The target was D,D-heptose 1,7-bisphosphate phosphatase from a Patescibacteria bacterium.

Target sequence: MKYLLLDRDGTINIEKEYLSNPDQLEFCTGAVDGLKKLSDAGYIFFIVTNQSGIGHGIFTREDFNKCMNRLYEMLDKEGIKIESAEFCPHHRGQQCNCRKPMIGMWESLKQKYPELEPKECVMVGDKDTDVILGKNIGCTTFRILSKKWPNEERGDYLVEGLNEVADILLNL

Starting nanobody binder, numbered sequentially along the chain: EVQLVESGGGLVQAGGSLGLSCSASGLIFDKQTFGWYRQAPGKQREFVARIFFTLRTAYADTVKGRFTISRDNAKNTVYLQMNSLKPEDTAVYYCSSLDIFNGEYWGQGTLVTVSS

The predicted pose of the binder on its target:
Amino acid sequence: MKYLLLDRDGTINIEKEYLSNPDQLEFCTGAVDGLKKLSDAGYIFFIVTNQSGIGHGIFTREDFNKCMNRLYEMLDKEGIKIESAEFCPHHRGQQCNCRKPMIGMWESLKQKYPELEPKECVMVGDKDTDVILGKNIGCTTFRILSKKWPNEERGDYLVEGLNEVADILLNL
Amino acid sequence: EVQLVESGGGLVQAGGSLGLSCSASGLIFDKQTFGWYRQAPGKQREFVARIFFTLRTAYADTVKGRFTISRDNAKNTVYLQMNSLKPEDTAVYYCSSLDIFNGEYWGQGTLVTVSS
Repeated sequence: MKYLLLDRDGTINIEKEYLSNPDQLEFCTGAVDGLKKLSDAGYIFFIVTNQSGIGHGIFTREDFNKCMNRLYEMLDKEGIKIESAEFCPHHRGQQCNCRKPMIGMWESLKQKYPELEPKECVMVGDKDTDVILGKNIGCTTFRILSKKWPNEERGDYLVEGLNEVADILLNL
Repeated sequence: EVQLVESGGGLVQAGGSLGLSCSASGLIFDKQTFGWYRQAPGKQREFVARIFFTLRTAYADTVKGRFTISRDNAKNTVYLQMNSLKPEDTAVYYCSSLDIFNGEYWGQGTLVTVSS
């Protein structure tokens, strides 16, 4: 295992539905600890995130960029780098290939990083669609248990946070 | 302004070796991931090698075992050592850097010609 595909909201930062104010960003419990351990072990991180608030007109692409920049700044202070990020801006009712669990964001990453192979990747998220995305790609899946979203897709591993993802990957 | 400048290209016989360099400026070198790509005439640019900021490396299957990517953070330079060269390795070789804020950066390229 070499690569993590990470959901953003509810996985790295606390879910705040249509988050558009950078000052509201807060790390999930165990996120920094888990990402530090994985980074120290040489893992490379990619974000894949659905951001339908853009397509619904709830916030702008610029609002999203400001939140991402703040998240990168917060992670940098902890010694953590995101290598690249993909997002789907589309309205929930709009047909597209990029909204999870469709694989369009994975295909975009693979164009940038042709070396990515599913067997070397791990998908981590707190939604059923994250697990289904990982299955569609053919990579190992970690489901973060959600208090908000259905937990029907349990993945290869069911965990409570990124610290447990790190414990499993580094003890295997 | 980010600048990537390749050097070291030239003519080499099949079975020979050649070292390429990529000098980088206008970025925080230690925090960046760098790659080598190549483009043969009439073909699309293809991935050759990558070195991540963590020093983890990756290679295209066509070059594994023959090419080695490395970096020297003190000199802000990325290297590609190419051994056991084949005529199909003939291409313009490009250095790249991916910055999550500003996108992709490319050098001008350096021509490598491998004669049979």

All structures and binding outcomes here were computed, and none was measured.

## Mutant 1: F53I/E104Q

As I read the prediction, F53I/E104Q was a large gain for binding, and it became the baseline. In CDR2, Phe53 had rested against target Lys81. The smaller Ile53 kept that contact and added packing and a backbone hydrogen bond with target Glu83, perhaps by letting the loop sit closer. Gln104 in CDR3 only grazed target Lys112. Elsewhere, binder Arg56 left the like-charged target Lys2 for Asp40, Gly42 and Ile44, while binder Lys31 lost its bonds to target Asp76 and Lys81. Neither mutation could be credited alone.

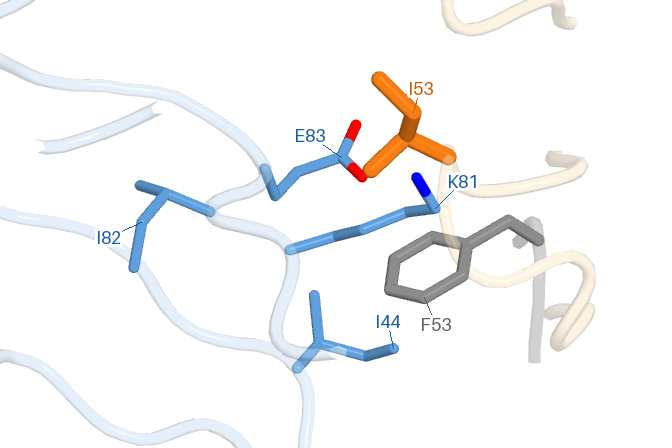
F53I beside target Lys81 and Glu83, with the old side chain gray, the new one orange and target residues blue. Throughout, dashed lines are the polar contacts of just the one model drawn; a bond that most other predictions lack is treated as absent in the text.

## Mutant 2: F52K/I53Q/N102W

The model said F52K/I53Q/N102W greatly weakened the interface, so it was dropped. With no reliable pose, only the old contacts offered clues. Binder Phe52 had lain among target Tyr3, Ile44 and Tyr113, a largely hydrophobic patch that probably suited lysine poorly. But glutamine also replaced the packing Ile53, and bulky tryptophan replaced Asn102, which had hydrogen-bonded to target Ser84 and Ala85.

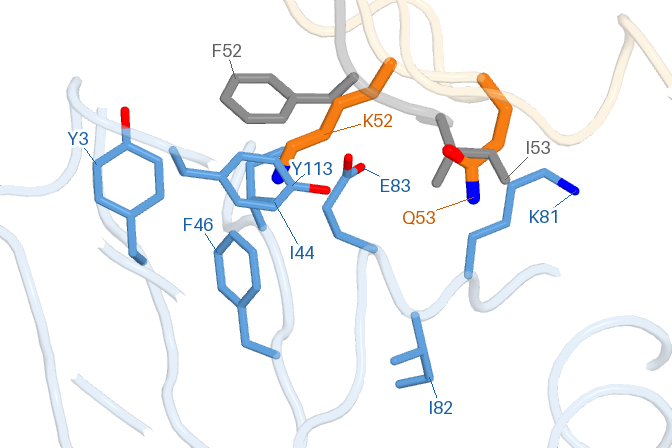
F52K and I53Q laid onto the baseline pose, near target Tyr3, Ile44, Lys81, Glu83 and Tyr113.

## Mutant 3: R56K/N102S

R56K/N102S, in CDR2 and CDR3, had a neutral influence on predicted binding, and the baseline stood. Lys56 still lay against target Gly42 and Ile44 but lacked arginine's hydrogen bond to the Asp40 backbone. Ser102 exchanged asparagine's bonds to target Ser84 and Ala85 for a bond to Lys112, possibly an even trade.

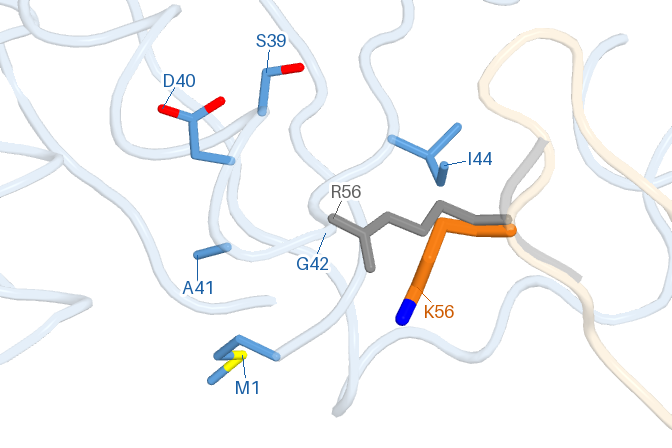
R56K near target Asp40, Gly42 and Ile44.

## Mutant 4: F52Y/L98I/I100L

F52Y/L98I/I100L came out as a predicted gain for binding and was carried forward. Tyr52 preserved most of phenylalanine's packing and added hydrogen bonds to target Tyr3 and Glu115, as suits a hydroxyl at the polar rim of a hydrophobic patch. In CDR3, Ile98 touched target Lys112 and Tyr113 just as leucine had. Leu100 stayed against target Tyr72 and gained backbone hydrogen bonds with Tyr72 and Ala85. Either set of new bonds could have explained the gain.

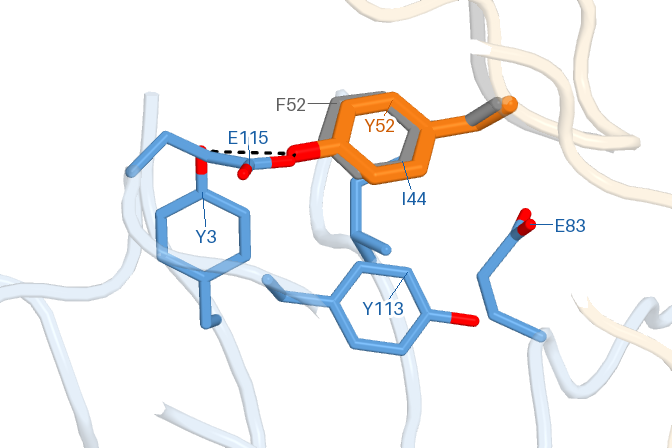
F52Y among target Tyr3, Ile44, Glu83, Tyr113 and Glu115.

## Mutant 5: K31N/R56K

In the model, K31N/R56K left the interface about as strong as before, and it was not kept. Position 31 in CDR1 made no lasting contact as either residue. Lys56 again held the packing on target Gly42 and Ile44 while giving up hydrogen bonds, here to the Ser39 and Asp40 backbone, suggesting that those bonds contributed little.

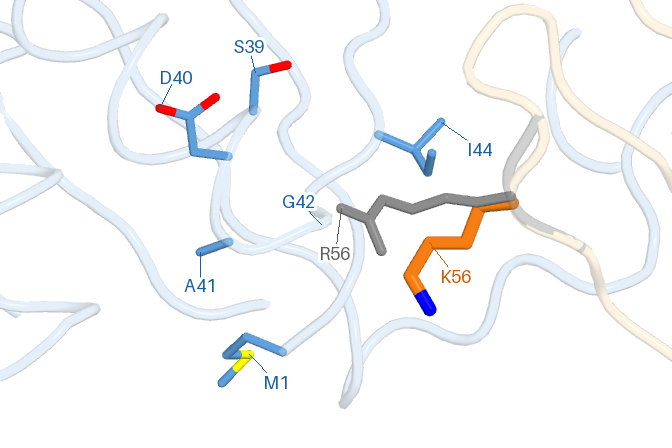
R56K beside target Ser39, Asp40, Gly42 and Ile44.

## Mutant 6: T33N/Y52F/R56K

T33N/Y52F/R56K neither favored nor disfavored predicted binding, leaving the baseline in place. Phe52 retained the ring packing but lost the bonds to target Tyr3 and Glu115, and Lys56 lost its bonds as before. Asn33 in CDR1 kept threonine's contact with target Tyr113 and added hydrogen bonds to it and Glu83. Either these compensated, or the binder's tyrosine hydroxyl mattered little.

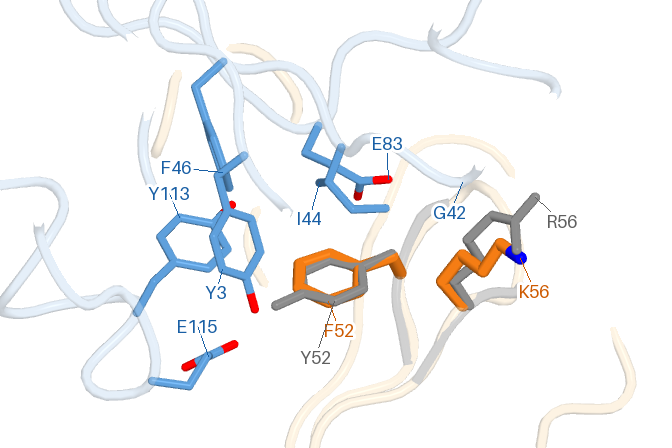
Y52F and R56K with target Tyr3, Gly42, Ile44, Tyr113 and Glu115.

## Mutant 7: I98L/L100R/N102D

I read I98L/L100R/N102D as a non-event for predicted binding, and it was not retained. Leu98 packed as isoleucine had. Arg100 stayed on target Tyr72, gained a salt bridge to Asp76 and a bond to the Ile82 backbone, and lost the backbone pairing with Ala85. Asp102 gave up hydrogen bonds to target Ser84 and Glu86 and formed a salt bridge to Lys112, but sat near the negative Glu86. Gains and penalties plausibly cancelled.

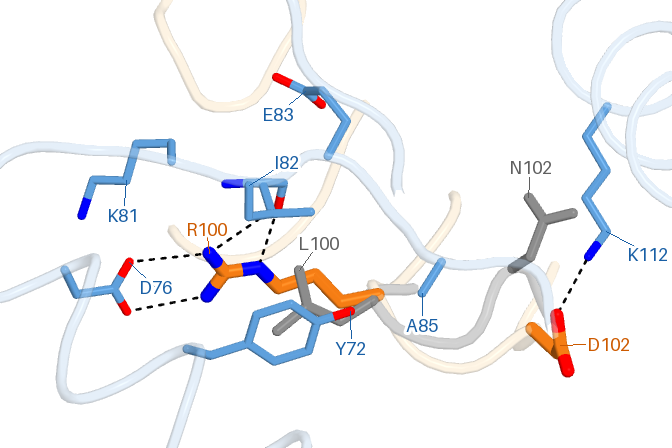
L100R and N102D near target Tyr72, Asp76, Ile82, Ala85 and Lys112.

## Mutant 8: T57F/L100R

The model had T57F/L100R leaving interface strength essentially unchanged, so the baseline stayed. Binder position 57 only brushed target Met1, before and after. Arg100 again reached target Asp76 and Ile82, this time keeping the Ala85 pairing, while binder Tyr52 lost its packing against target Tyr3. The salt bridge may have barely repaid the cost of taking its charges out of water.

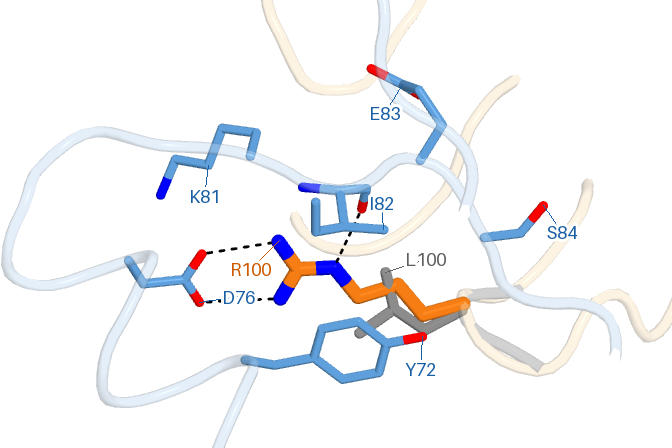
L100R beside target Tyr72, Asp76 and Ile82.

## Mutant 9: R50P/I53L

Within CDR2, R50P/I53L disfavored predicted binding and was set aside. Arg50 had formed a salt bridge with target Glu115, bonded to the Lys112 backbone and lain against Tyr113. Proline, uncharged and unable to donate a hydrogen bond, merely touched target Glu115. Leu53 reproduced isoleucine's contacts, although neighboring Thr54 lost its backbone bond to target Glu83. The missing arginine seemed the likelier cause.

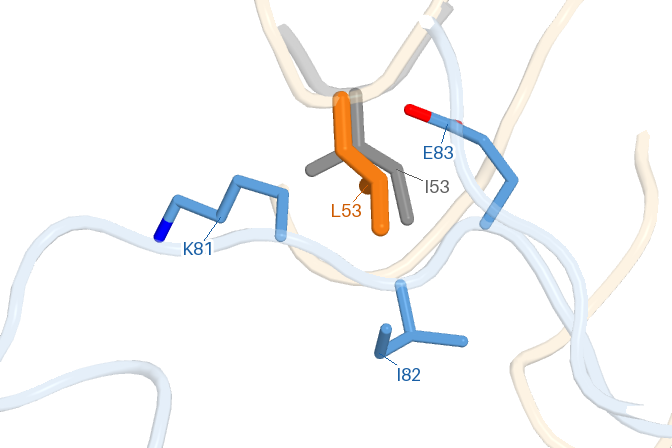
I53L against target Lys81, Ile82 and Glu83.

## Mutant 10: T33L/R50Y/R56E

T33L/R50Y/R56E amounted to a large predicted loss for binding and was discarded. No dependable pose emerged, so any explanation rested on chemistry. Tyr50 could not replace the salt bridge to target Glu115, and Glu56 reversed a charge near the backbone carbonyls of target Ser39 and Asp40. Leu33 might also have crowded target Tyr113, where threonine had fitted.

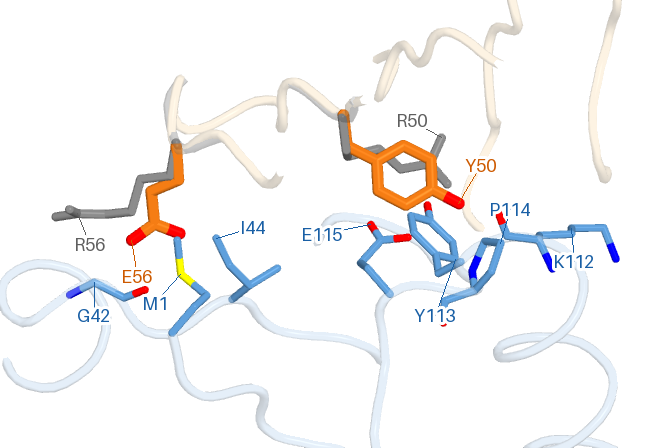
R50Y and R56E laid onto the baseline pose, near target Gly42, Ile44, Lys112, Tyr113 and Glu115.

## Mutant 11: D30S/N102S/G103N

According to the model, D30S/N102S/G103N strengthened the interface, and it became the baseline. Asn102 had hydrogen-bonded to target Ser84 and Glu86. The shorter Ser102 bonded to target Glu86 and Lys112, engaging the lysine through its backbone too. Binder positions 30 and 103 made no persistent contact before or after. Since N102S had brought no gain alongside R56K on an earlier baseline, the contacts did not fully explain this result; a change in loop shape may have helped.

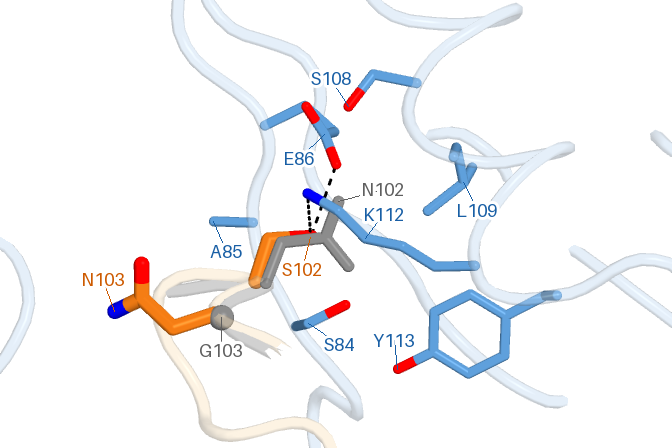
N102S and G103N near target Ser84, Glu86 and Lys112.

## Mutant 12: Y52K/A58V/D99N

Y52K/A58V/D99N strongly disfavored predicted binding and was dropped. Lys52 still bonded to target Tyr3 and touched Ile44 and Glu83, but lost the ring's packing against Tyr3 and Tyr113 and its bond to Glu115. Val58 touched target Glu115 as alanine had, and binder position 99 remained peripheral. Both mutants carrying Lys52 had now fared badly, which suggested a need for the aromatic ring, though neither isolated it.

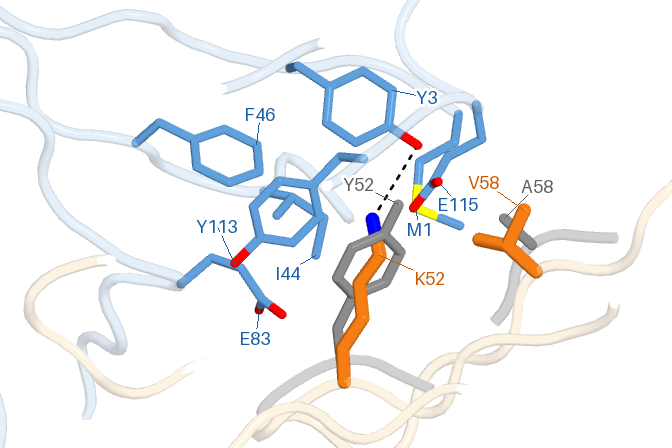
Y52K and A58V among target Tyr3, Ile44, Glu83, Tyr113 and Glu115.

## Mutant 13: T33N/S102G

To my eye, T33N/S102G made no real difference to predicted binding, and the baseline held. Asn33 kept threonine's bond to target Glu83 and added another to Tyr113. Gly102 lost serine's side-chain bonds to target Glu86 and Lys112 but retained the backbone bond to Lys112. The serine hydroxyl was either dispensable or offset by the new asparagine.

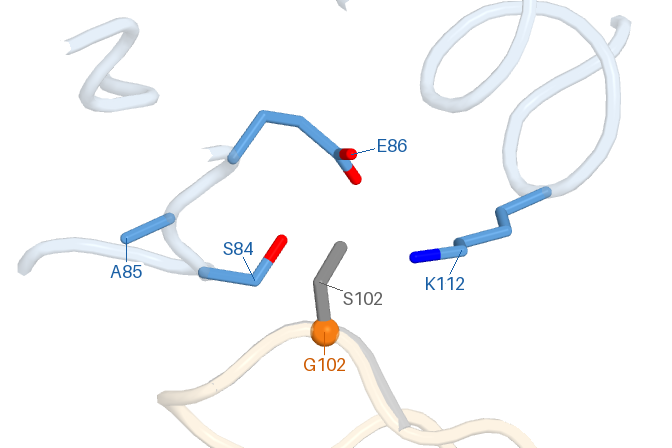
S102G beside target Ser84, Ala85, Glu86 and Lys112.

## Mutant 14: R50K/S102I

The model indicated that R50K/S102I weakened the interface, so it was not kept. Lys50 made the same kinds of contact as arginine. Ile102 spread across target Ser84, Glu86, Leu109, Lys112 and Tyr113 but lost all of serine's hydrogen bonds. Covering charged groups with a hydrophobic side chain was a plausible penalty, although lysine may also have been an imperfect substitute.

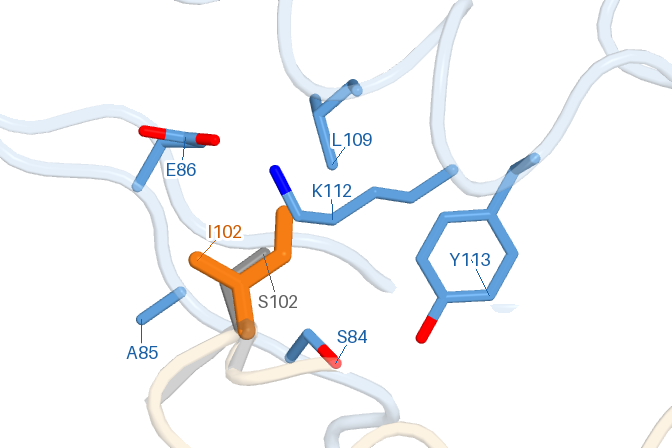
S102I among target Ser84, Glu86, Leu109, Lys112 and Tyr113.

## Mutant 15: K31L/T33S/L55G

Across CDR1 and CDR2, K31L/T33S/L55G was neutral for predicted binding and was not carried forward. Binder positions 31 and 55 had no stable target partner in either form. Ser33 hydrogen-bonded to target Tyr113, replacing threonine's packing there and its bond to Glu83, apparently at little cost.

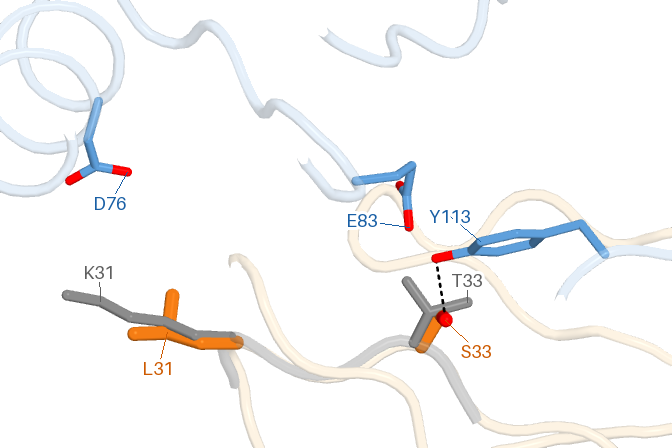
T33S and K31L near target Asp76, Glu83 and Tyr113.

## The resulting design

The best design was mutant 11, combining F53I/E104Q, F52Y/L98I/I100L and D30S/N102S/G103N. It was predicted to bind far better than the starting nanobody, with a confidently modelled interface.

Final sequence: EVQLVESGGGLVQAGGSLGLSCSASGLIFSKQTFGWYRQAPGKQREFVARIYITLRTAYADTVKGRFTISRDNAKNTVYLQMNSLKPEDTAVYYCSSIDLFSNQYWGQGTLVTVSS

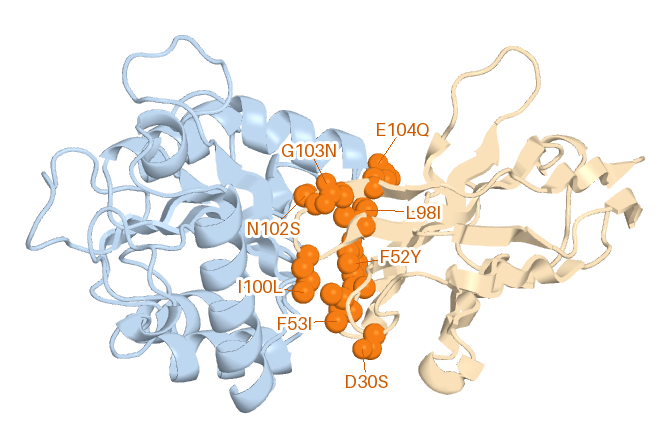
The whole final complex, with the target pale blue, the binder pale orange and side chains that differ from the start as orange spheres.

## What this target wanted

The predictions favored an aromatic residue at binder position 52, against target Tyr3, Ile44 and Tyr113, and arginine at 50, reaching target Glu115 and the Lys112 backbone. They favored an aliphatic residue at 53, with the CDR2 backbone bonded to target Glu83. In CDR3, the favored arrangement put isoleucine or leucine at 98 against target Lys112 and Tyr113, Leu100 and Phe101 on target Tyr72, and a small residue such as serine at 102 beside target Glu86 and Lys112. Framework Tyr37 and Phe47 covered target Pro114, though they, like binder Phe101, were never varied.

Small polar residues were tolerated at binder position 33, as were lysine at 56 and arginine at 100, but extra salt bridges from CDR3 brought no predicted gain. With the caveat that mutations always came in groups, the predictions argued against lysine at 52, replacing Arg50, and bulky hydrophobic residues at 102.